Scientist: The target is a prefoldin subunit from Heimdallarchaeum: MSSPGKLTPEQEKDVQRYYELRQSLDSIRINIQQYEIMKHDSSNALKVVDELDNSTVIYRSTGPILFQSDVETVKKSLTDELERIEVHLSSLQKREKNILNSLKEIQERLKI

The starting minibinder is: MRYLLIIEENGGSKVLGKDLTLEEAVEAAIDYLKREYGEPDEEDVEELKDELREIFKKGTTAKISPEKLLKN

Modelled complex:
């Protein structure tokens, strides 16, 4: 039983859950954007490497360290990296969809 | 046909520069280090360029200390 002008306990739980889901959604969308940029960049890198002569000198940088590498090693590394990026991106997009569905259900219960 | 530089960050890779001459590779590496560690003084930049030229010419793996870059 709720007082006039106040939310019921069930409505208050729904409002709190809504804000929690909104925060999670924002975080997930940031992560999705980051992985999409990584996918774009790594895909472009693989395209560049696929066009190279195997004798080309490639330098890879991790922070302040430069590593000499070769075309075949870099192709494998980029391929494995893209597979990992795609797995993470797929998982995040599934979580995003589930959160959006939950938010929609709460909105309908609260008639907003 | 000369040099390809790739940056590896956070599980992804990005082309820093392709088909670079020696001097272009040195400049690209310096620009990257400036973005990551800030602007060093002029003397340290010239020393790092000399080190990078030797690394790229010899085709060896190298470690560059970020401490020279963080002085300023």
């Amino acid at each position: 039983m709720s007082s006039p002008g106040k939310l019921t306990p069930e409505q208050e739980k729904d409002v709190q859950r809504y804000y929690e889901l909104r925060q999670s959604l924002d975080s997930i969308r940031i992560n999705i954007q980051q992985y999409e940029i990584m996918k774009h960049d790594s895909s472009n890198a693989l395209k560049v490497v696929d066009e190279l002569d195997n004798s080309t000198v490639i330098y890879r940088s991790t922070g302040p360290i430069l590593f000499q590498s070769d075309v075949e090693t870099v192709k494998k590394s980029l391929t494995d990296e893209l597979e990992r990026i795609e797995v993470h991106l797929s998982s995040l997009q599934k979580r995003e969809k589930n959160i959006l569905n939950s938010l929609k259900e709460i909105q309908e219960r609260l008639k907003i | 046909m000369r040099y390809l530089l790739i940056i590896e960050e956070n599980g992804g890779s990005k082309v820093l520069g392709k088909d670079l001459t020696l001097e272009e590779a040195v400049e690209a590496a310096i620009d990257y280090l400036k973005r990551e560690y800030g602007e060093p003084d002029e003397e340290d930049v010239e020393e790092l360029k000399d080190e990078l030229r030797e690394i790229f010419k010899k085709g060896t793996t190298a470690k560059i200390s970020p401490e020279k870059l963080l002085k300023n």

Colleague: All the structures and effects we discuss are a structural model's predictions, plausible but not verified by measurement.

Scientist: What happens with T61S and I64P together, in the loop near the binder's C-terminus?

Colleague: Predicted binding is about the same, so neither is kept. Serine preserves threonine's contact with target F67 and adds a hydrogen bond to the backbone of target Q68. Proline, however, has no amide hydrogen, and the variant loses both the backbone hydrogen bond from binder I64 to target P64 and its packing against target L66. A gain and a loss may be cancelling.

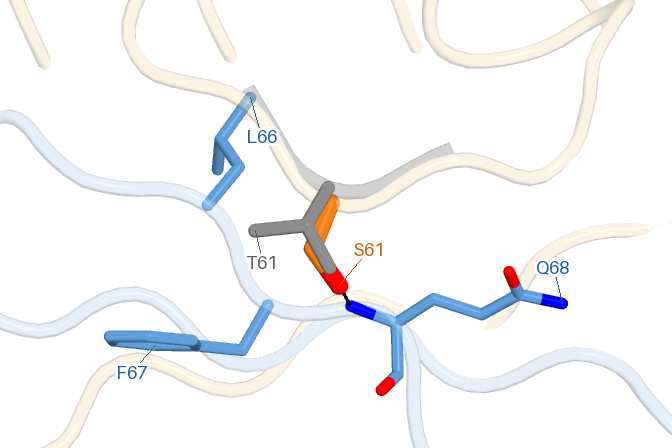
T61S beside target L66, F67 and Q68, with the old side chain in gray, the new one in orange and target residues in blue. Only one of the repeated predictions is pictured each time, with dashes for its possible hydrogen bonds; the description keeps to bonds found in a majority of the models.

Scientist: What about L5R, in the binder's first strand?

Colleague: That variant is predicted to bind more weakly and is dropped. Leucine rests against target Y59, whereas with arginine the binder cannot be placed reliably. A long, charged side chain may fit poorly in this nonpolar setting.

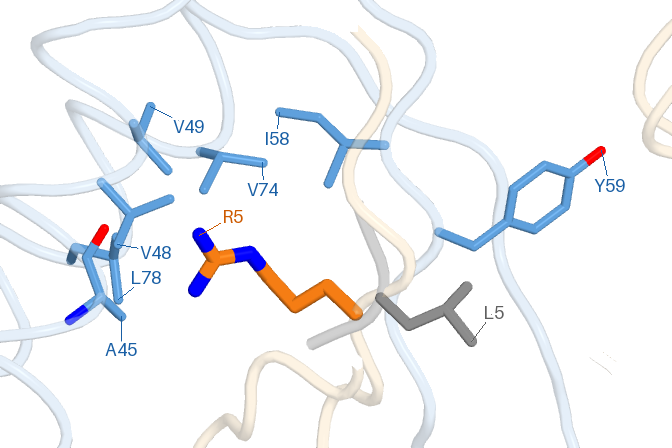
L5R laid onto the earlier design's pose, near target V48, I58, Y59 and L78.

Scientist: And T60N, back in the loop?

Colleague: It leaves predicted binding essentially unchanged, and the starting design stays. Binder T60 makes a hydrogen bond involving the backbone with target Y59, while asparagine only grazes target Y59 and Q68. Binder E8 also loses its hydrogen bond to target T62. Neither bond appears essential here.

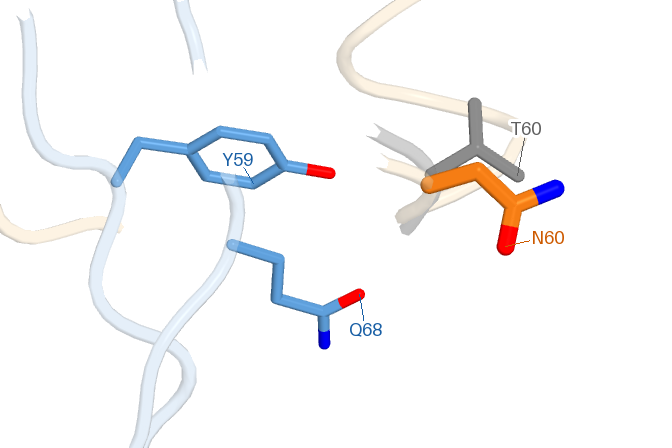
T60N with target Y59 and Q68.

Scientist: What does L4R do in the first strand?

Colleague: Predicted binding is weaker, so leucine stays. Binder L4 has two roles: its backbone pairs with target V57 and Y59, as neighbouring strands do in a sheet, and its side chain lies against target V48 and I58. The arginine variant has no dependable bound arrangement. I infer that a charge is costly against that hydrophobic patch.

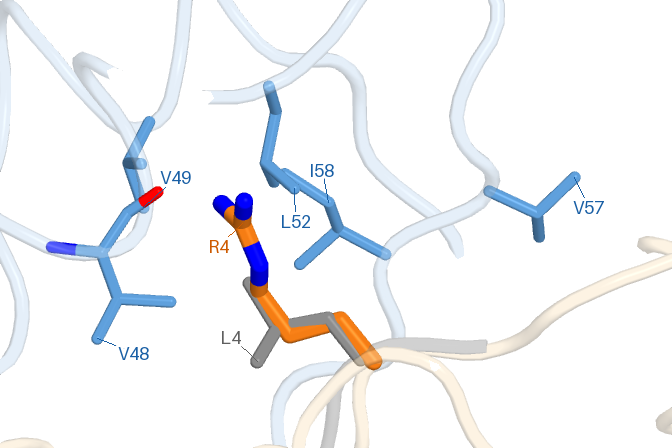
L4R superimposed on the earlier pose, among target V48, V49, L52, V57 and I58.

Scientist: Suppose L5R comes together with R2L, in the same strand.

Colleague: The pair is predicted to bind more weakly than the starting design and is discarded. Originally, binder R2 just brushes target V57 and binder L5 contacts target Y59; afterwards, the binder's position is uncertain. Since L5R is unfavorable alone, it could account for this. Restoring the original net charge with R2L does not rescue it.

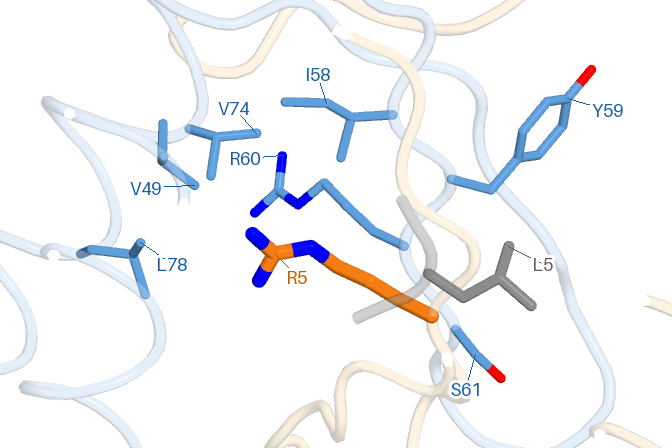
L5R from the paired variant, laid onto the earlier pose near target I58, Y59, R60 and S61.

Scientist: How about L4E in the strand with K63R in the loop?

Colleague: Predicted binding weakens, and neither is carried forward. Binder L4 normally meets target V48 and I58, and binder K63 lies along target I65, but the variant's contacts cannot be trusted. The replacements are not separated, although trouble with either charge at position 4 fits a need for a hydrophobic residue.

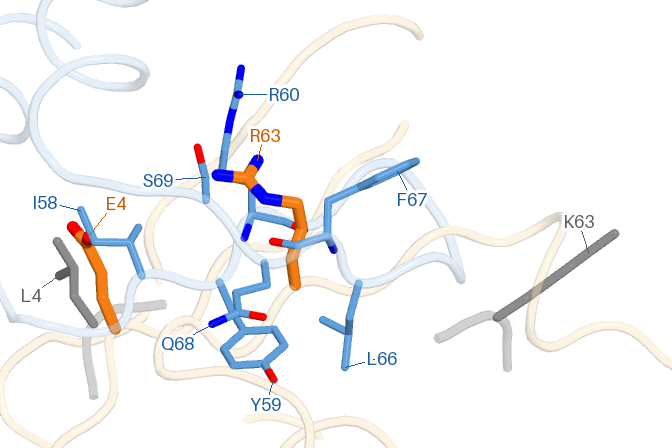
L4E and K63R overlaid on the earlier pose, with target I58, Y59, L66 and F67 among the residues drawn.

Scientist: What comes of combining T61S and A62G in the loop?

Colleague: Predicted binding is much stronger, and this becomes the best design so far. Binder S61 trades threonine's packing against target F67 for a hydrogen bond to the backbone of target Q68. Glycine keeps alanine's backbone pairing with target L66, and binder I55 now touches that leucine too. Smaller side chains and glycine's flexibility may let the loop settle against the target strand, but neither replacement can take the credit alone.

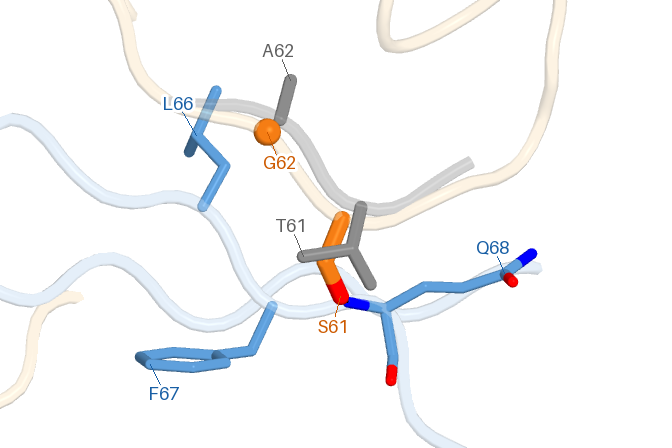
T61S and A62G alongside target L66, F67 and Q68.

Scientist: From there, what about F56Y, in the binder's second helix, with G62A?

Colleague: This variant is predicted to bind far more weakly, so F56 and G62 stay. Tyrosine retains the contact with target Y59 and also reaches target L66, whose backbone still pairs with binder position 62. Binder S61 gains contact with target F67, while binder G59 loses a backbone hydrogen bond to target Q68. These shifts hardly explain so large a drop. The added hydroxyl, the restored methyl, or both may strain the fit.

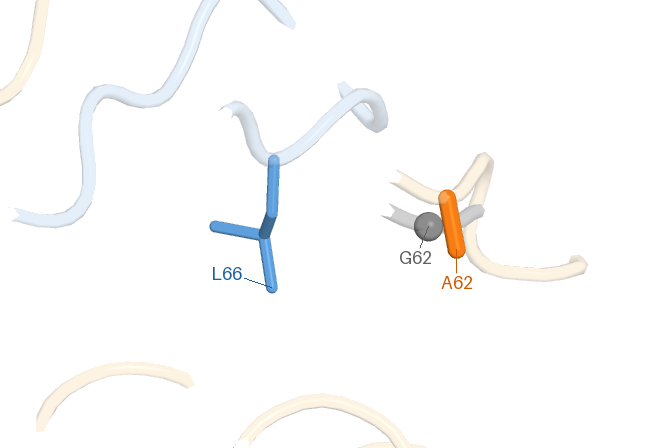
G62A next to target L66.

Scientist: And A29F, in the binder's first helix?

Colleague: It is predicted to bind more tightly and becomes the best design so far. Alanine has no consistent contact with the target, but phenylalanine reaches target S61 and L66. Binder K63 also regains its packing against target I65. The larger side chain seems to bridge a gap that a methyl group cannot span.

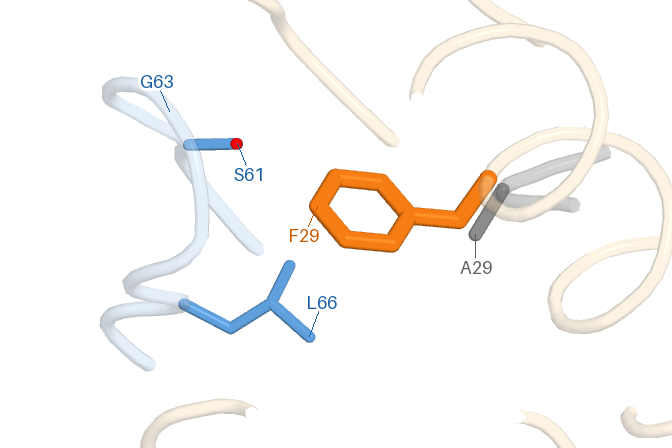
A29F with target S61, G63 and L66.

Scientist: What does G12R do in the binder's second strand?

Colleague: Predicted binding holds about level, so glycine stays. Where glycine only skims target M38, S42 and E81, arginine lies against target I37 and D41 and forms a salt bridge with the latter. Binder L52 gains contact with target L66, as do binder K63 and P66 with target P64. However, binder L4 loses contact with target V48, binder E8 its hydrogen bond to target T62, and binder S13 its backbone bond to target S42. The new interactions apparently come at the expense of existing ones.

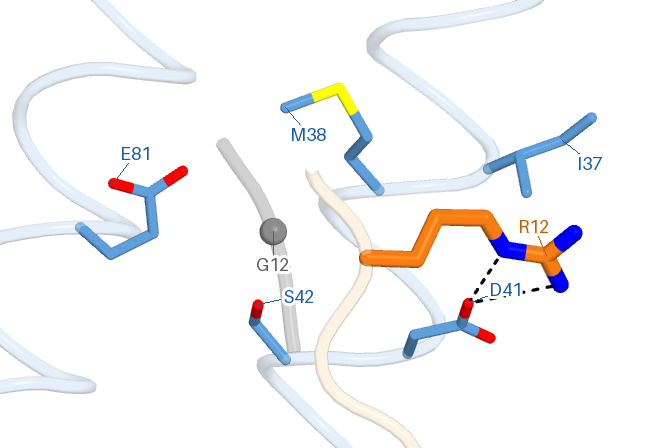
G12R near target I37, M38, D41, S42 and E81.

Scientist: And N10H, in the loop between the binder's strands?

Colleague: There is no appreciable change in predicted binding, and it is not kept. Both side chains make only glancing contact with target M38, so the difference in chemistry probably has little to act on.

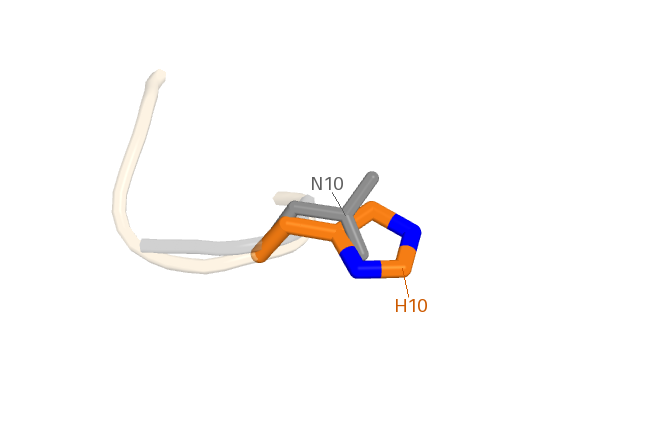
N10H, with no target residue close enough to be drawn.

Scientist: How does F56W fare in the second helix?

Colleague: Predicted binding is weaker, and phenylalanine remains. Either ring sits against target Y59 and L66, but with tryptophan, neighbouring binder I55 loses its backbone hydrogen bond to the former and its packing against the latter. The bulkier ring may keep its own contacts while displacing its neighbour.

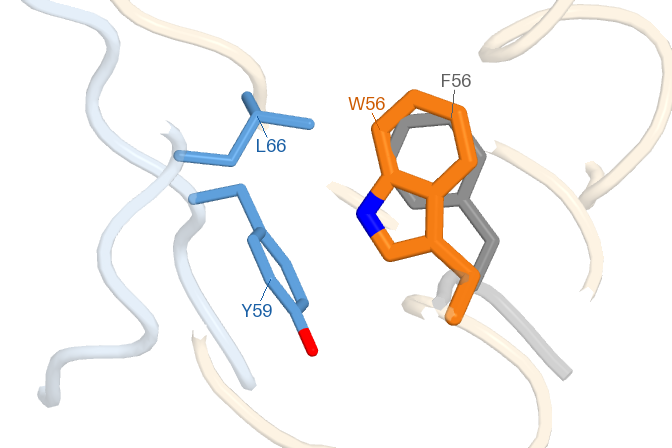
F56W beside target Y59 and L66.

Scientist: What about G59P and S61T together in the C-terminal loop?

Colleague: The variant is predicted to bind more weakly, so both are left behind. The hydrogen bonds from binder G59 and S61 to target Q68 give way to marginal contacts. Binder T60 loses its bond to target Y59 and binder I55 its contact with target L66, although binder P66 gains one with target P64. Proline and branched threonine both restrict the backbone, so either could hinder the loop's fit.

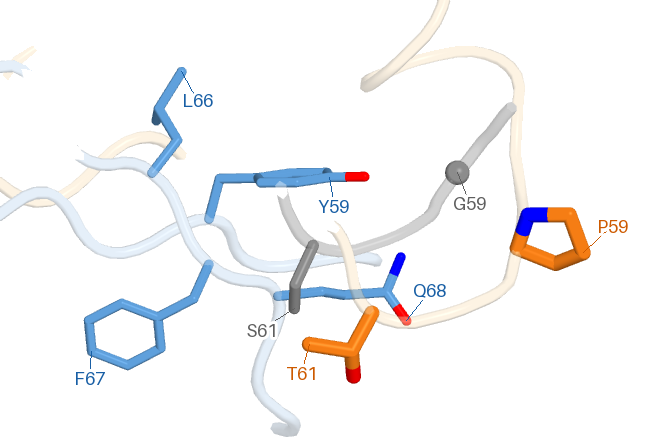
G59P and S61T with target Y59, L66, F67 and Q68.

Scientist: What happens with F29N in the first helix?

Colleague: Predicted binding is comparable, and F29 is retained. Asparagine replaces the ring's packing against target S61 and L66 with a hydrogen bond to that serine. Binder Y32 and Y37 now meet target G63, with Y32 bonding to its backbone, while binder G59 loses its bond to target Q68. Reaching the target from position 29 may therefore matter more than being aromatic.

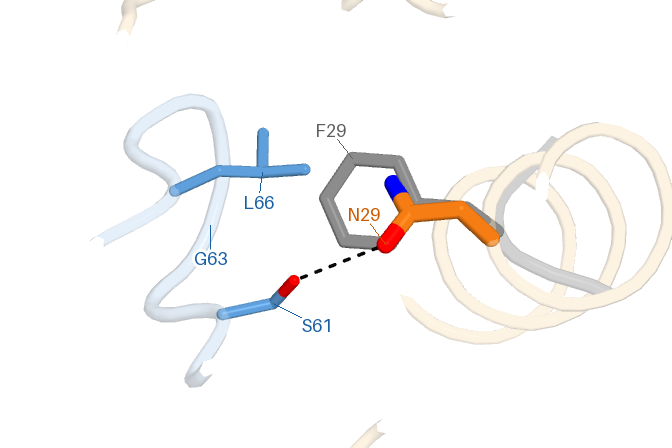
F29N near target S61, G63 and L66.

Scientist: And L5I in the first strand?

Colleague: Predicted binding is stronger, making this the best design so far. The contacts don't explain it, because isoleucine touches target Y59 less than leucine does. Beta-branched residues generally favor strands, so it might steady the strand that pairs with the target while, unlike arginine, keeping the position hydrophobic.

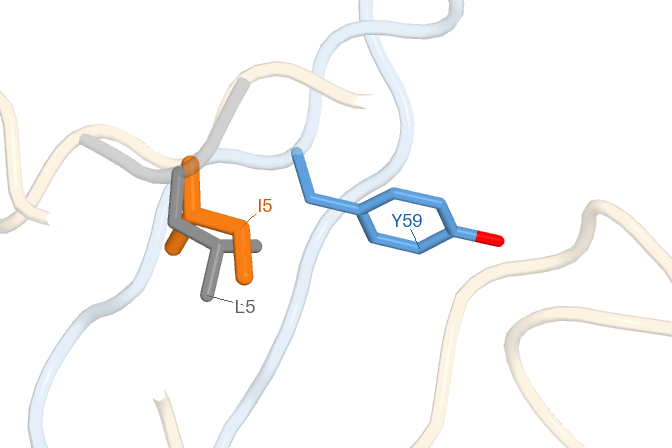
L5I next to target Y59.

Scientist: What does D44L do in the second helix?

Colleague: The variant is predicted to bind about as tightly, and aspartate stays. Neither residue makes lasting contact with the target, which probably explains why exchanging a charge for a hydrophobic group matters so little.

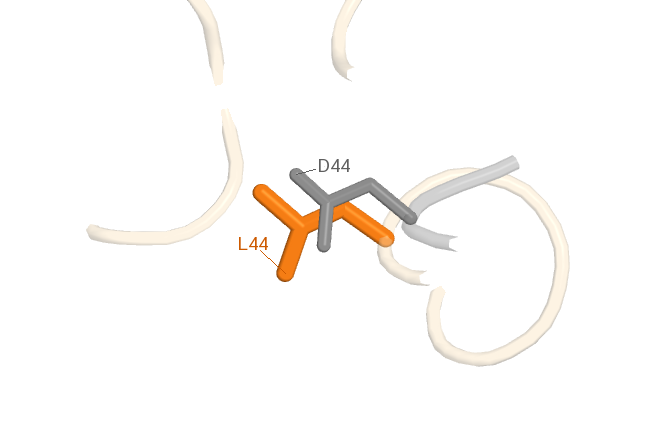
D44L, with no target residue near enough to show.

Scientist: And S61W in the binder's C-terminal loop?

Colleague: It weakens predicted binding, so serine is kept. In the best design so far, binder S61 both touches target F67 and hydrogen-bonds to the backbone of target Q68. Tryptophan preserves only the F67 contact. Binder T60 also swaps its bond to target Y59 for backbone pairing with target Q68, suggesting that the loop shifts to accommodate the ring.

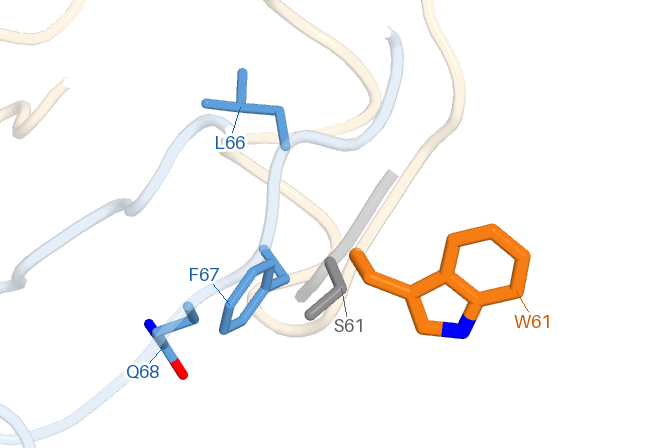
S61W alongside target L66, F67 and Q68.

Scientist: Which design is best overall?

Colleague: The one carrying L5I, A29F, T61S and A62G. It is predicted to bind much more tightly than the starting design, and its interface is modelled with confidence. Its sequence is: MRYLIIIEENGGSKVLGKDLTLEEAVEAFIDYLKREYGEPDEEDVEELKDELREIFKKGTSGKISPEKLLKN

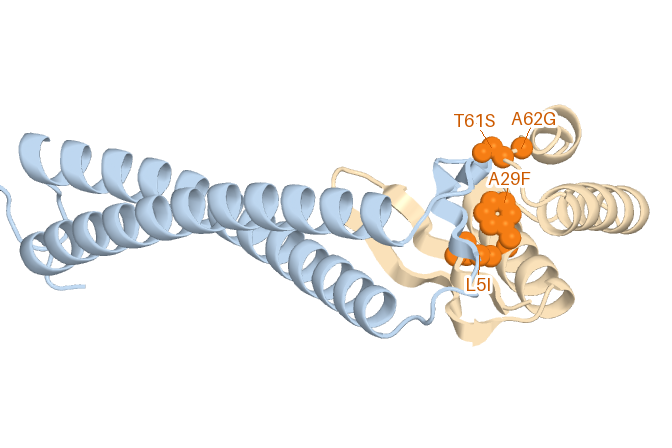
The whole final complex, with the target in pale blue, the binder in pale orange and side chains that differ from the start as orange spheres.

Scientist: So what does this target want from a binder?

Colleague: The predictions favor backbone pairing along its strands, supported by hydrophobic packing. Binder R2, L4, I6 and E8 pair with the target stretch from V57 to S61, while binder G62 and I64 pair with target L66 and P64. Binder E8 adds a salt bridge to target R60. On the target's helices, binder S13 bonds to S42 and E81, and binder V15 covers A45 and V48, though no variant tests those two positions or E8.

For binder side chains, they favor leucine at position 4, against target V48, L52 and I58, and isoleucine at 5. Phenylalanine suits 56, where it joins binder I55 against target Y59 and L66. Position 29 benefits from a residue that reaches target S61, whether by packing or by hydrogen bonding. The loop does best with small residues: G59, S61 and G62, with the evidence for the glycines coming only from paired replacements.

The predictions argue against charge at binder positions 4 and 5, tryptophan at 56 or 61, and probably a stiffer loop at 59 to 62. The replacements at peripheral positions 10 and 44 offer little, and even a new salt bridge at 12 brings no predicted gain when established contacts are lost with it.